User: The target is an anti-sigma factor antagonist: MPRDATGTGDTGRDPGPRLTAGVRWRGGTAVVTVTGELDRDTEVLLHTVLTGVLERRPERVVVDCARLTFCDSTGLNLLLATRLEATGAGSRLELAALRPPVDRVFDVTGVVKLFTVHAELPAELAEGESP

The starting minibinder is: MSFAEKKRELNRLLRELMDVEAEKEDYKEEAKASGGAISPEEVKRILEEYEEEYEVLQAKIKKAKKELREMAQ

Folding the sequences together gives this model.
């Protein structure tokens, strides 16, 4: 049975899951680190993570975008919808560290104006202080 | 053109803009790694060409976004 006809290159060079999202807590702030591509096929993973975070009623949620490599209109709409959900839960949804090419998408669509956007993840939220 | 078709057009333009930005960033890294083999004048000229592409795409994206907003009223 030829199992390897599928791209025998799914070894260590396979890009893996197209999107992952990790959550860290720093006081009343949740930091959600997104890696990969945010589009129609992956948005449900991020939505599930963000919804779970908002159920704990944080003061704010910061989405760390340093490893976000793609975002189309579906991804933008998810973030906008989540911003409204956060406001309804008494939270703020903020973004950090948008990189090319994604930063251009947020800029040309005008979506950047609707968020607090940090050029870099604030130092007090950086890794190294988890559990 | 339907709302769905216009939304697909917007996504195509966004992908094209992201491709141009990625290509520009790759060029900048290549020029830096060259240790000066590509003259500063040539680097500037190429980056200006990418900026011109951005301007064209930005105008198309803004138009498509405006049209979608009007269709959604």
């Amino acid at each position: 049975m030829p199992r390897d006809a599928t791209g025998t290159g799914d070894t260590g060079r396979d890009p893996g899951p197209r999107l992952t999202a990790g959550v860290r807590w720093r006081g009343g702030t949740a930091v959600v680190t997104v890696t990969g591509e945010l589009d129609r096929d992956t948005e449900v993973l991020l939505h599930t993570v963000l919804t779970g975070v908002l159920e704990r009623r944080p003061e704010r949620v910061v989405v760390d975008c340093a490893r976000l490599t793609f975002c189309d209109s579906t991804g933008l709409n998810l973030l906008l919808a989540t911003r409204l959900e956060a406001t309804g839960a008494g939270s703020r949804l903020e973004l950090a560290a948008l990189r090319p090419p994604v930063d251009r998408v947020f800029d040309v669509t005008g979506v950047v104006k609707l968020f607090t956007v940090h050029a870099e993840l604030p130092a007090e939220l950086a890794e190294g202080e988890s559990p | 053109m339907s709302f769905a078709e216009k939304k697909r057009e917007l996504n195509r333009l966004l992908r094209e803009l992201m491709d141009v930005e990625a290509e520009k960033e790759d060029y900048k890294e290549e020029a830096k790694a060259s240790g000066g083999a590509i003259s500063p004048e040539e680097v500037k000229r190429i980056l200006e060409e990418y900026e011109e592409e951005y301007e064209v795409l930005q105008a198309k994206i803004k138009k498509a976004k405006k049209e979608l907003r009007e269709m959604a009223q």

Model: None of these binders has been made or tested, so all structures and binding effects are predictions.

User: What does changing the binder's methionine 18 to leucine do?

Model: Predicted binding is sharply reduced. Met18, in the first helix, rests against the target's Phe70, Pro101 and Val105. The mutant cannot be placed reliably, perhaps because shorter, branched leucine fits that patch poorly.

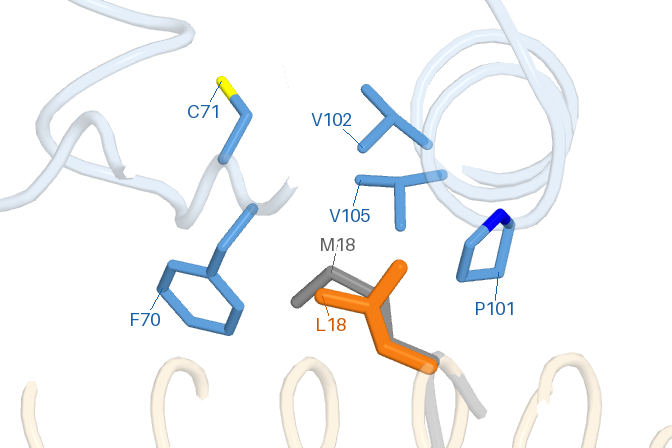
Methionine 18 to leucine, with the old side chain gray, the new one orange, and target residues including Phe70, Pro101 and Val105 blue. These views use one predicted model apiece and draw its polar contacts as dashes; the text goes by what most predictions agree on, which may be fewer bonds.

User: And methionine 18 to glutamine?

Model: Predicted affinity is much higher, and this becomes the baseline. Glutamine, similar in reach and flexibility, keeps methionine's contacts while its amide hydrogen-bonds to the backbone of the target's Cys71. That added bond probably explains the gain.

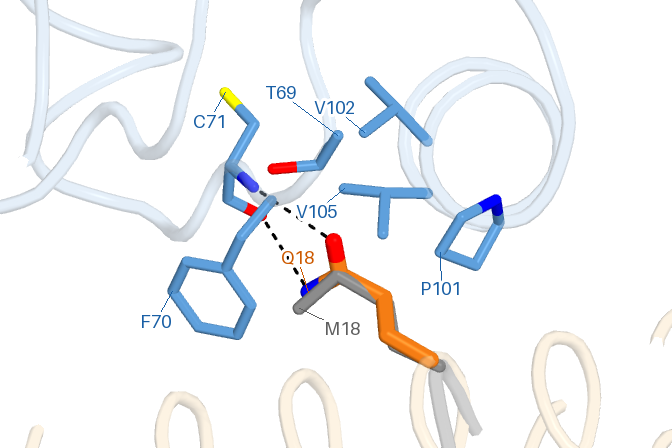
Methionine 18 to glutamine, near target Phe70, Cys71, Pro101 and Val105.

User: What about asparagine 11 to histidine with glutamate 25 to histidine?

Model: The pair scores far below the baseline. In the first helix, Asn11 touches the target's Asp72 and hydrogen-bonds to Ser73 through both backbone and side chain, while the binder's Glu25 meets target Pro100. The mutant has no dependable placement, and neither edit can be singled out.

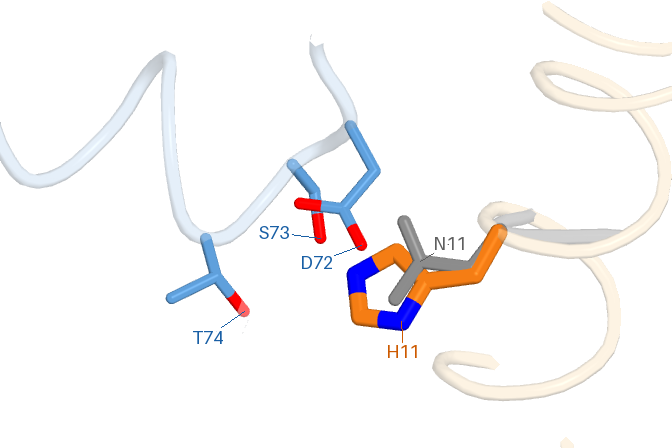
Asparagine 11 to histidine, overlaid on the baseline pose beside target Asp72, Ser73 and Thr74.

User: Glutamine 18 to asparagine, plus tyrosine 54 to alanine?

Model: Predicted binding is greatly reduced. One edit shortens the side chain that reaches target Cys71; the other removes a second-helix ring lying against target Arg104. The resulting complex is too uncertain to show which matters.

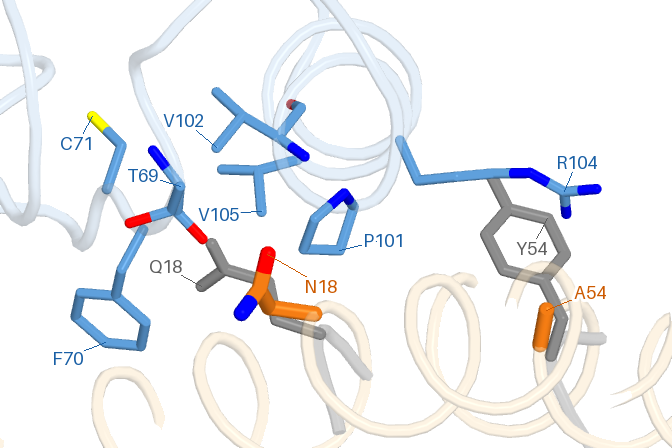
Glutamine 18 to asparagine and tyrosine 54 to alanine, overlaid on the baseline pose near target Phe70, Cys71 and Arg104.

User: How do glutamate 21 to leucine and isoleucine 61 to arginine fare together?

Model: They score far below the baseline, with no clear binding mode. Glu21, in the first helix, touches the target's Pro100 and Pro101 and forms a salt bridge with its Arg104. The binder's Ile61, in the second, contacts target Val108. Losing the charge pair or putting a charge against valine could each be costly.

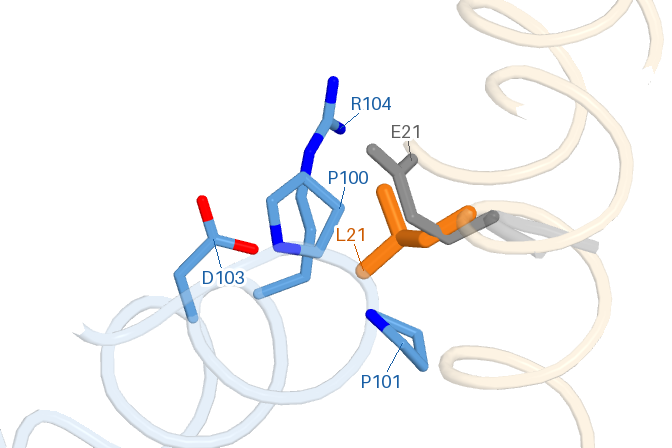
Glutamate 21 to leucine, overlaid on the baseline pose near target Pro100, Pro101, Asp103 and Arg104.

User: What about glutamine 18 to asparagine alone?

Model: Predicted affinity is much lower, so this edit does harm even with Tyr54 present. No reliable complex emerges. Asparagine keeps the amide but is one carbon shorter, probably too short to reach target Cys71.

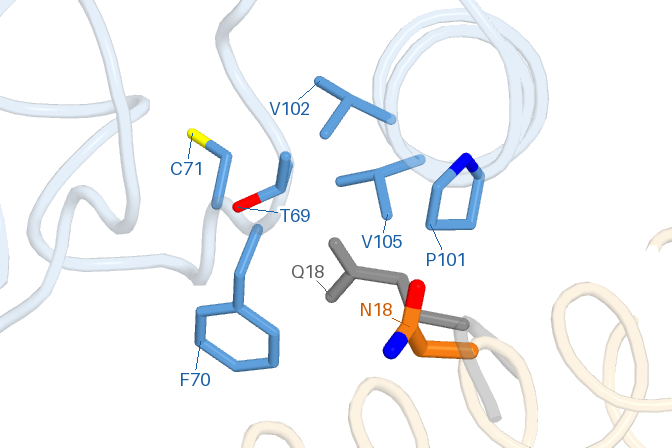
Glutamine 18 to asparagine, overlaid on the baseline pose near target Phe70, Cys71 and Val105.

User: Asparagine 11 to isoleucine?

Model: This mutant scores far below the baseline, and its placement is uncertain. Isoleucine's side chain cannot replace the hydrogen bonds to target Ser73, suggesting that they help anchor the first helix.

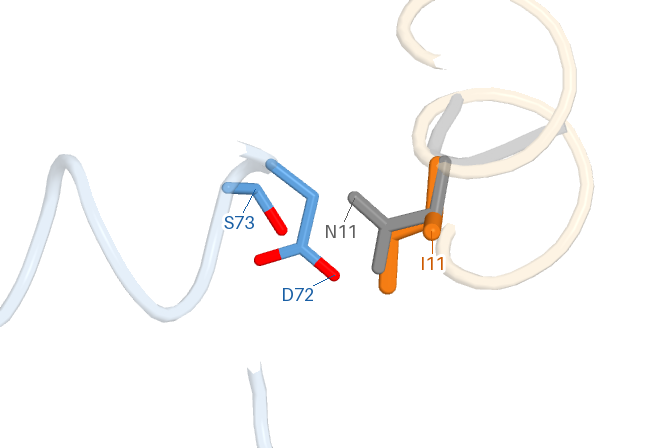
Asparagine 11 to isoleucine, overlaid on the baseline pose beside target Asp72 and Ser73.

User: What happens with glutamine 18 to phenylalanine?

Model: Predicted binding is strongly reduced, leaving no trustworthy arrangement. The ring cannot make glutamine's hydrogen bond to target Cys71 and may be too bulky for the space by Phe70, Pro101 and Val105.

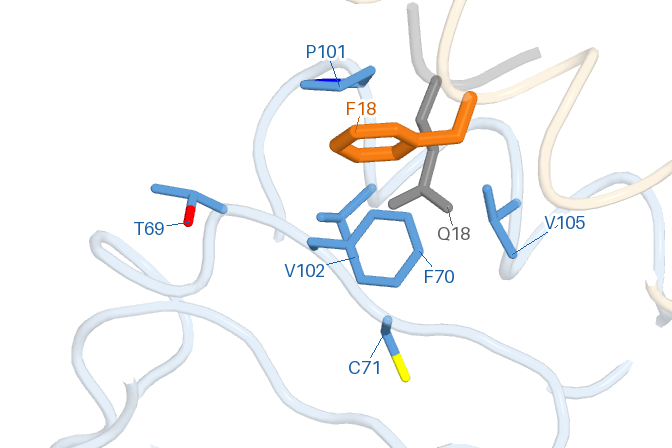
Glutamine 18 to phenylalanine, among target Phe70, Cys71, Pro101 and Val105.

User: And leucine 17 to tyrosine?

Model: Predicted affinity is far lower. Leu17, in the first helix, sits against the target's Arg104 and Val108. The larger tyrosine may crowd them, though the modelled complex is too doubtful to confirm that.

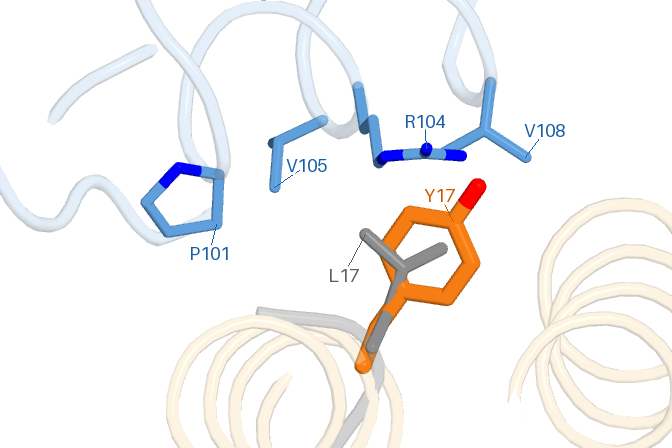
Leucine 17 to tyrosine, near target Pro101, Arg104, Val105 and Val108.

User: Arginine 15 to threonine with tyrosine 54 to valine?

Model: Together they score far below the baseline and yield no convincing complex. Arg15, in the first helix, lies against target Phe70, and Tyr54 against target Arg104. Both replacements are shorter and branch near the backbone, which helices tend to dislike, so either could contribute.

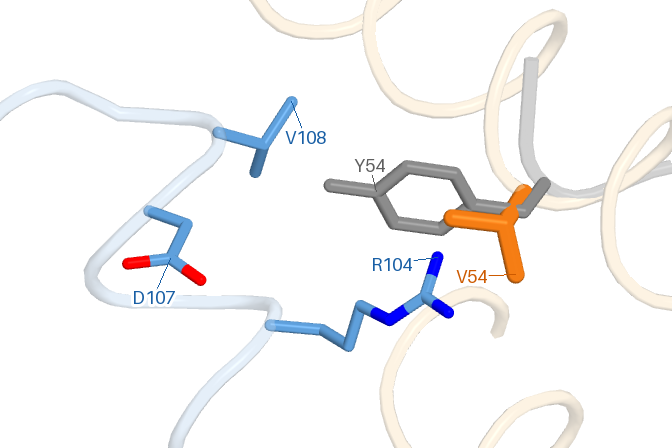
Tyrosine 54 to valine, overlaid on the baseline pose near target Arg104, Asp107 and Val108.

User: What about glutamine 18 to methionine with lysine 65 to asparagine?

Model: Predicted binding is reduced. Met18 keeps the packing but lacks the bond to target Cys71. In the second helix, Asn65 retains lysine's hydrogen bond to the backbone of target Thr109 but loses the packing there. The binder's Glu21 also loses contact with target Pro100. The earlier comparison of methionine and glutamine suggests position 18 accounts for at least part of the drop.

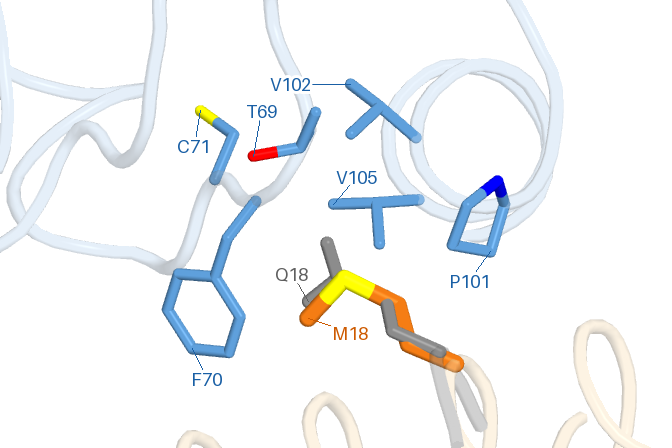
Glutamine 18 to methionine, near target Phe70, Cys71, Pro101 and Val105.

User: Arginine 15 to methionine and glutamine 18 to valine?

Model: Predicted affinity is much lower, with no well-defined placement. Both original residues touch target Phe70. Valine has neither glutamine's reach nor its amide, a plausible cause, but the edit at 15 may matter too.

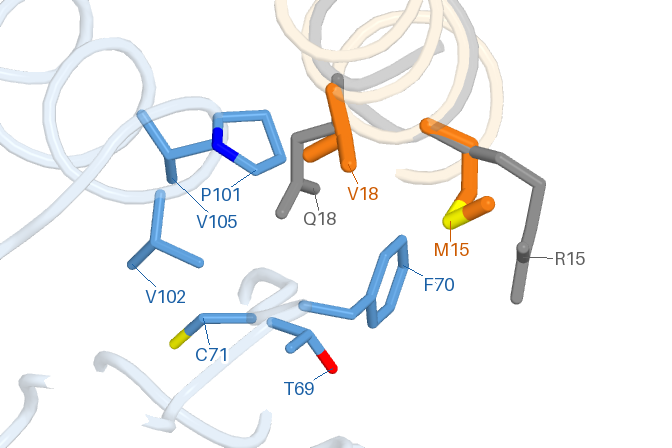
Glutamine 18 to valine and arginine 15 to methionine, overlaid on the baseline pose near target Phe70, Cys71 and Val105.

User: How does glutamine 58 to isoleucine do?

Model: It scores far below the baseline. Both side chains contact target Val108 from the second helix, so the contacts don't explain the loss.

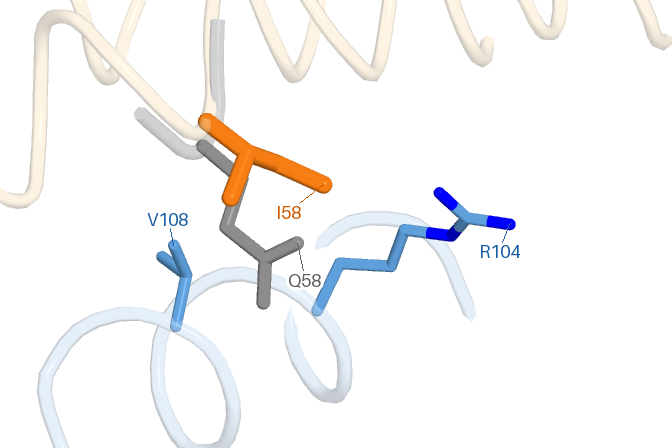
Glutamine 58 to isoleucine, beside target Arg104 and Val108.

User: Glutamine 58 to aspartate with lysine 65 to leucine?

Model: Predicted binding is improved, and both edits join Gln18 in the baseline. Asp58 still touches target Val108. Leu65 gives up the backbone hydrogen bond to target Thr109 but stays against that residue. Leucine may suit threonine's methyl group, and aspartate the positive charge of nearby target Arg104, but their contributions cannot be separated.

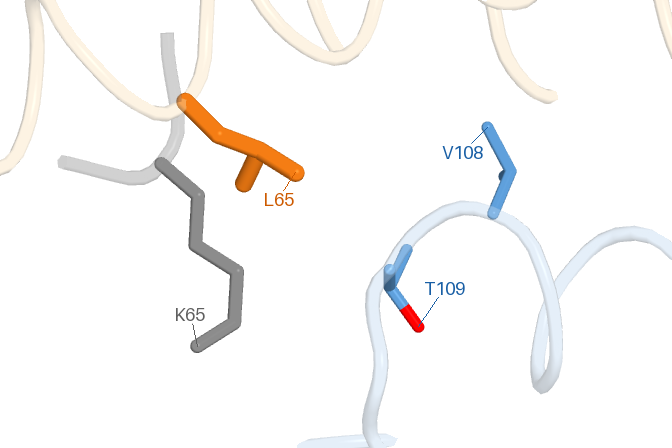
Lysine 65 to leucine, beside target Val108 and Thr109.

User: What does tyrosine 54 to alanine do on this baseline?

Model: Predicted affinity is higher, and the edit is carried forward. Alanine only grazes target Arg104, which now forms a salt bridge with the binder's Asp58. Removing the ring plausibly lets those charges meet, outweighing a lost contact between binder Leu17 and target Val105. The earlier mutant with Ala54 lacked Asp58 and carried the damaging Asn18.

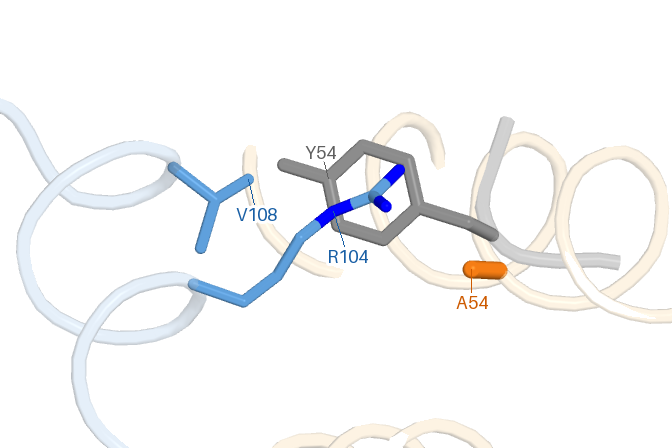
Tyrosine 54 to alanine, beside target Arg104 and Val108.

User: And lysine 7 to leucine with arginine 15 to leucine?

Model: Predicted binding is greatly reduced, and the binder's position becomes uncertain. In the first helix, Lys7 only brushes target Ser73 and Asn77, whereas Arg15 lies against target Phe70. That hints at position 15, though neither edit is isolated.

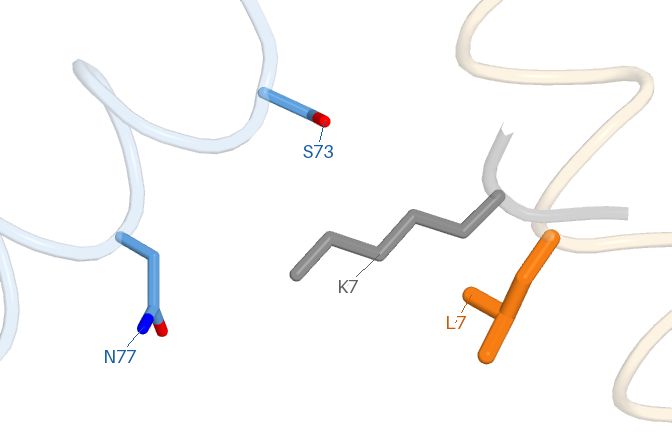
Lysine 7 to leucine, overlaid on the baseline pose near target Ser73 and Asn77.

User: Which design ranks highest overall?

Model: The one combining methionine 18 to glutamine, tyrosine 54 to alanine, glutamine 58 to aspartate and lysine 65 to leucine. It scores far above the start, with a confidently predicted interface.

Its sequence is: MSFAEKKRELNRLLRELQDVEAEKEDYKEEAKASGGAISPEEVKRILEEYEEEAEVLDAKIKKALKELREMAQ

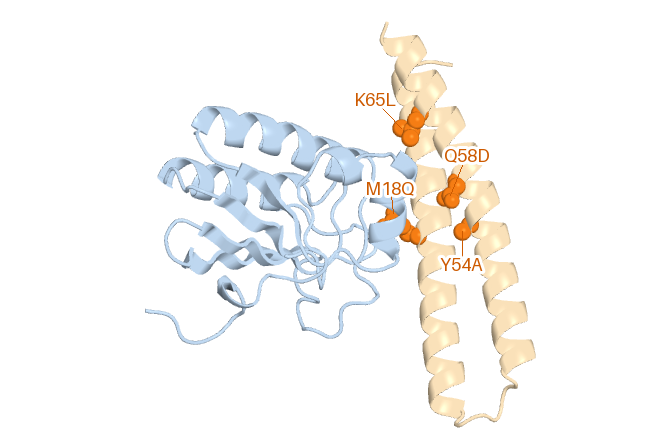
The whole final complex, with the target pale blue, the binder pale orange and side chains that differ from the start as orange spheres.

User: What does this target want from a binder?

Model: On the first helix, the predictions favor two amides: Asn11, bonding to target Ser73, and Gln18, reaching the target's Cys71 backbone amid Phe70, Pro101 and Val105. Around them, the binder's Leu14, Arg15 and Leu17 supply packing.

They also favor acidic side chains at binder positions 21, 51 and 58 around target Arg104, with a small residue at 54 when Asp58 is present. The binder's nonpolar Ile61 and Leu65 cover target Val108 and Thr109.

The predictions argue against shorter or aromatic residues at 18, isoleucine at 11 or 58, and tyrosine at 17. Replacing Arg15, Glu21 or Ile61 also looks risky, though that evidence comes only from paired edits.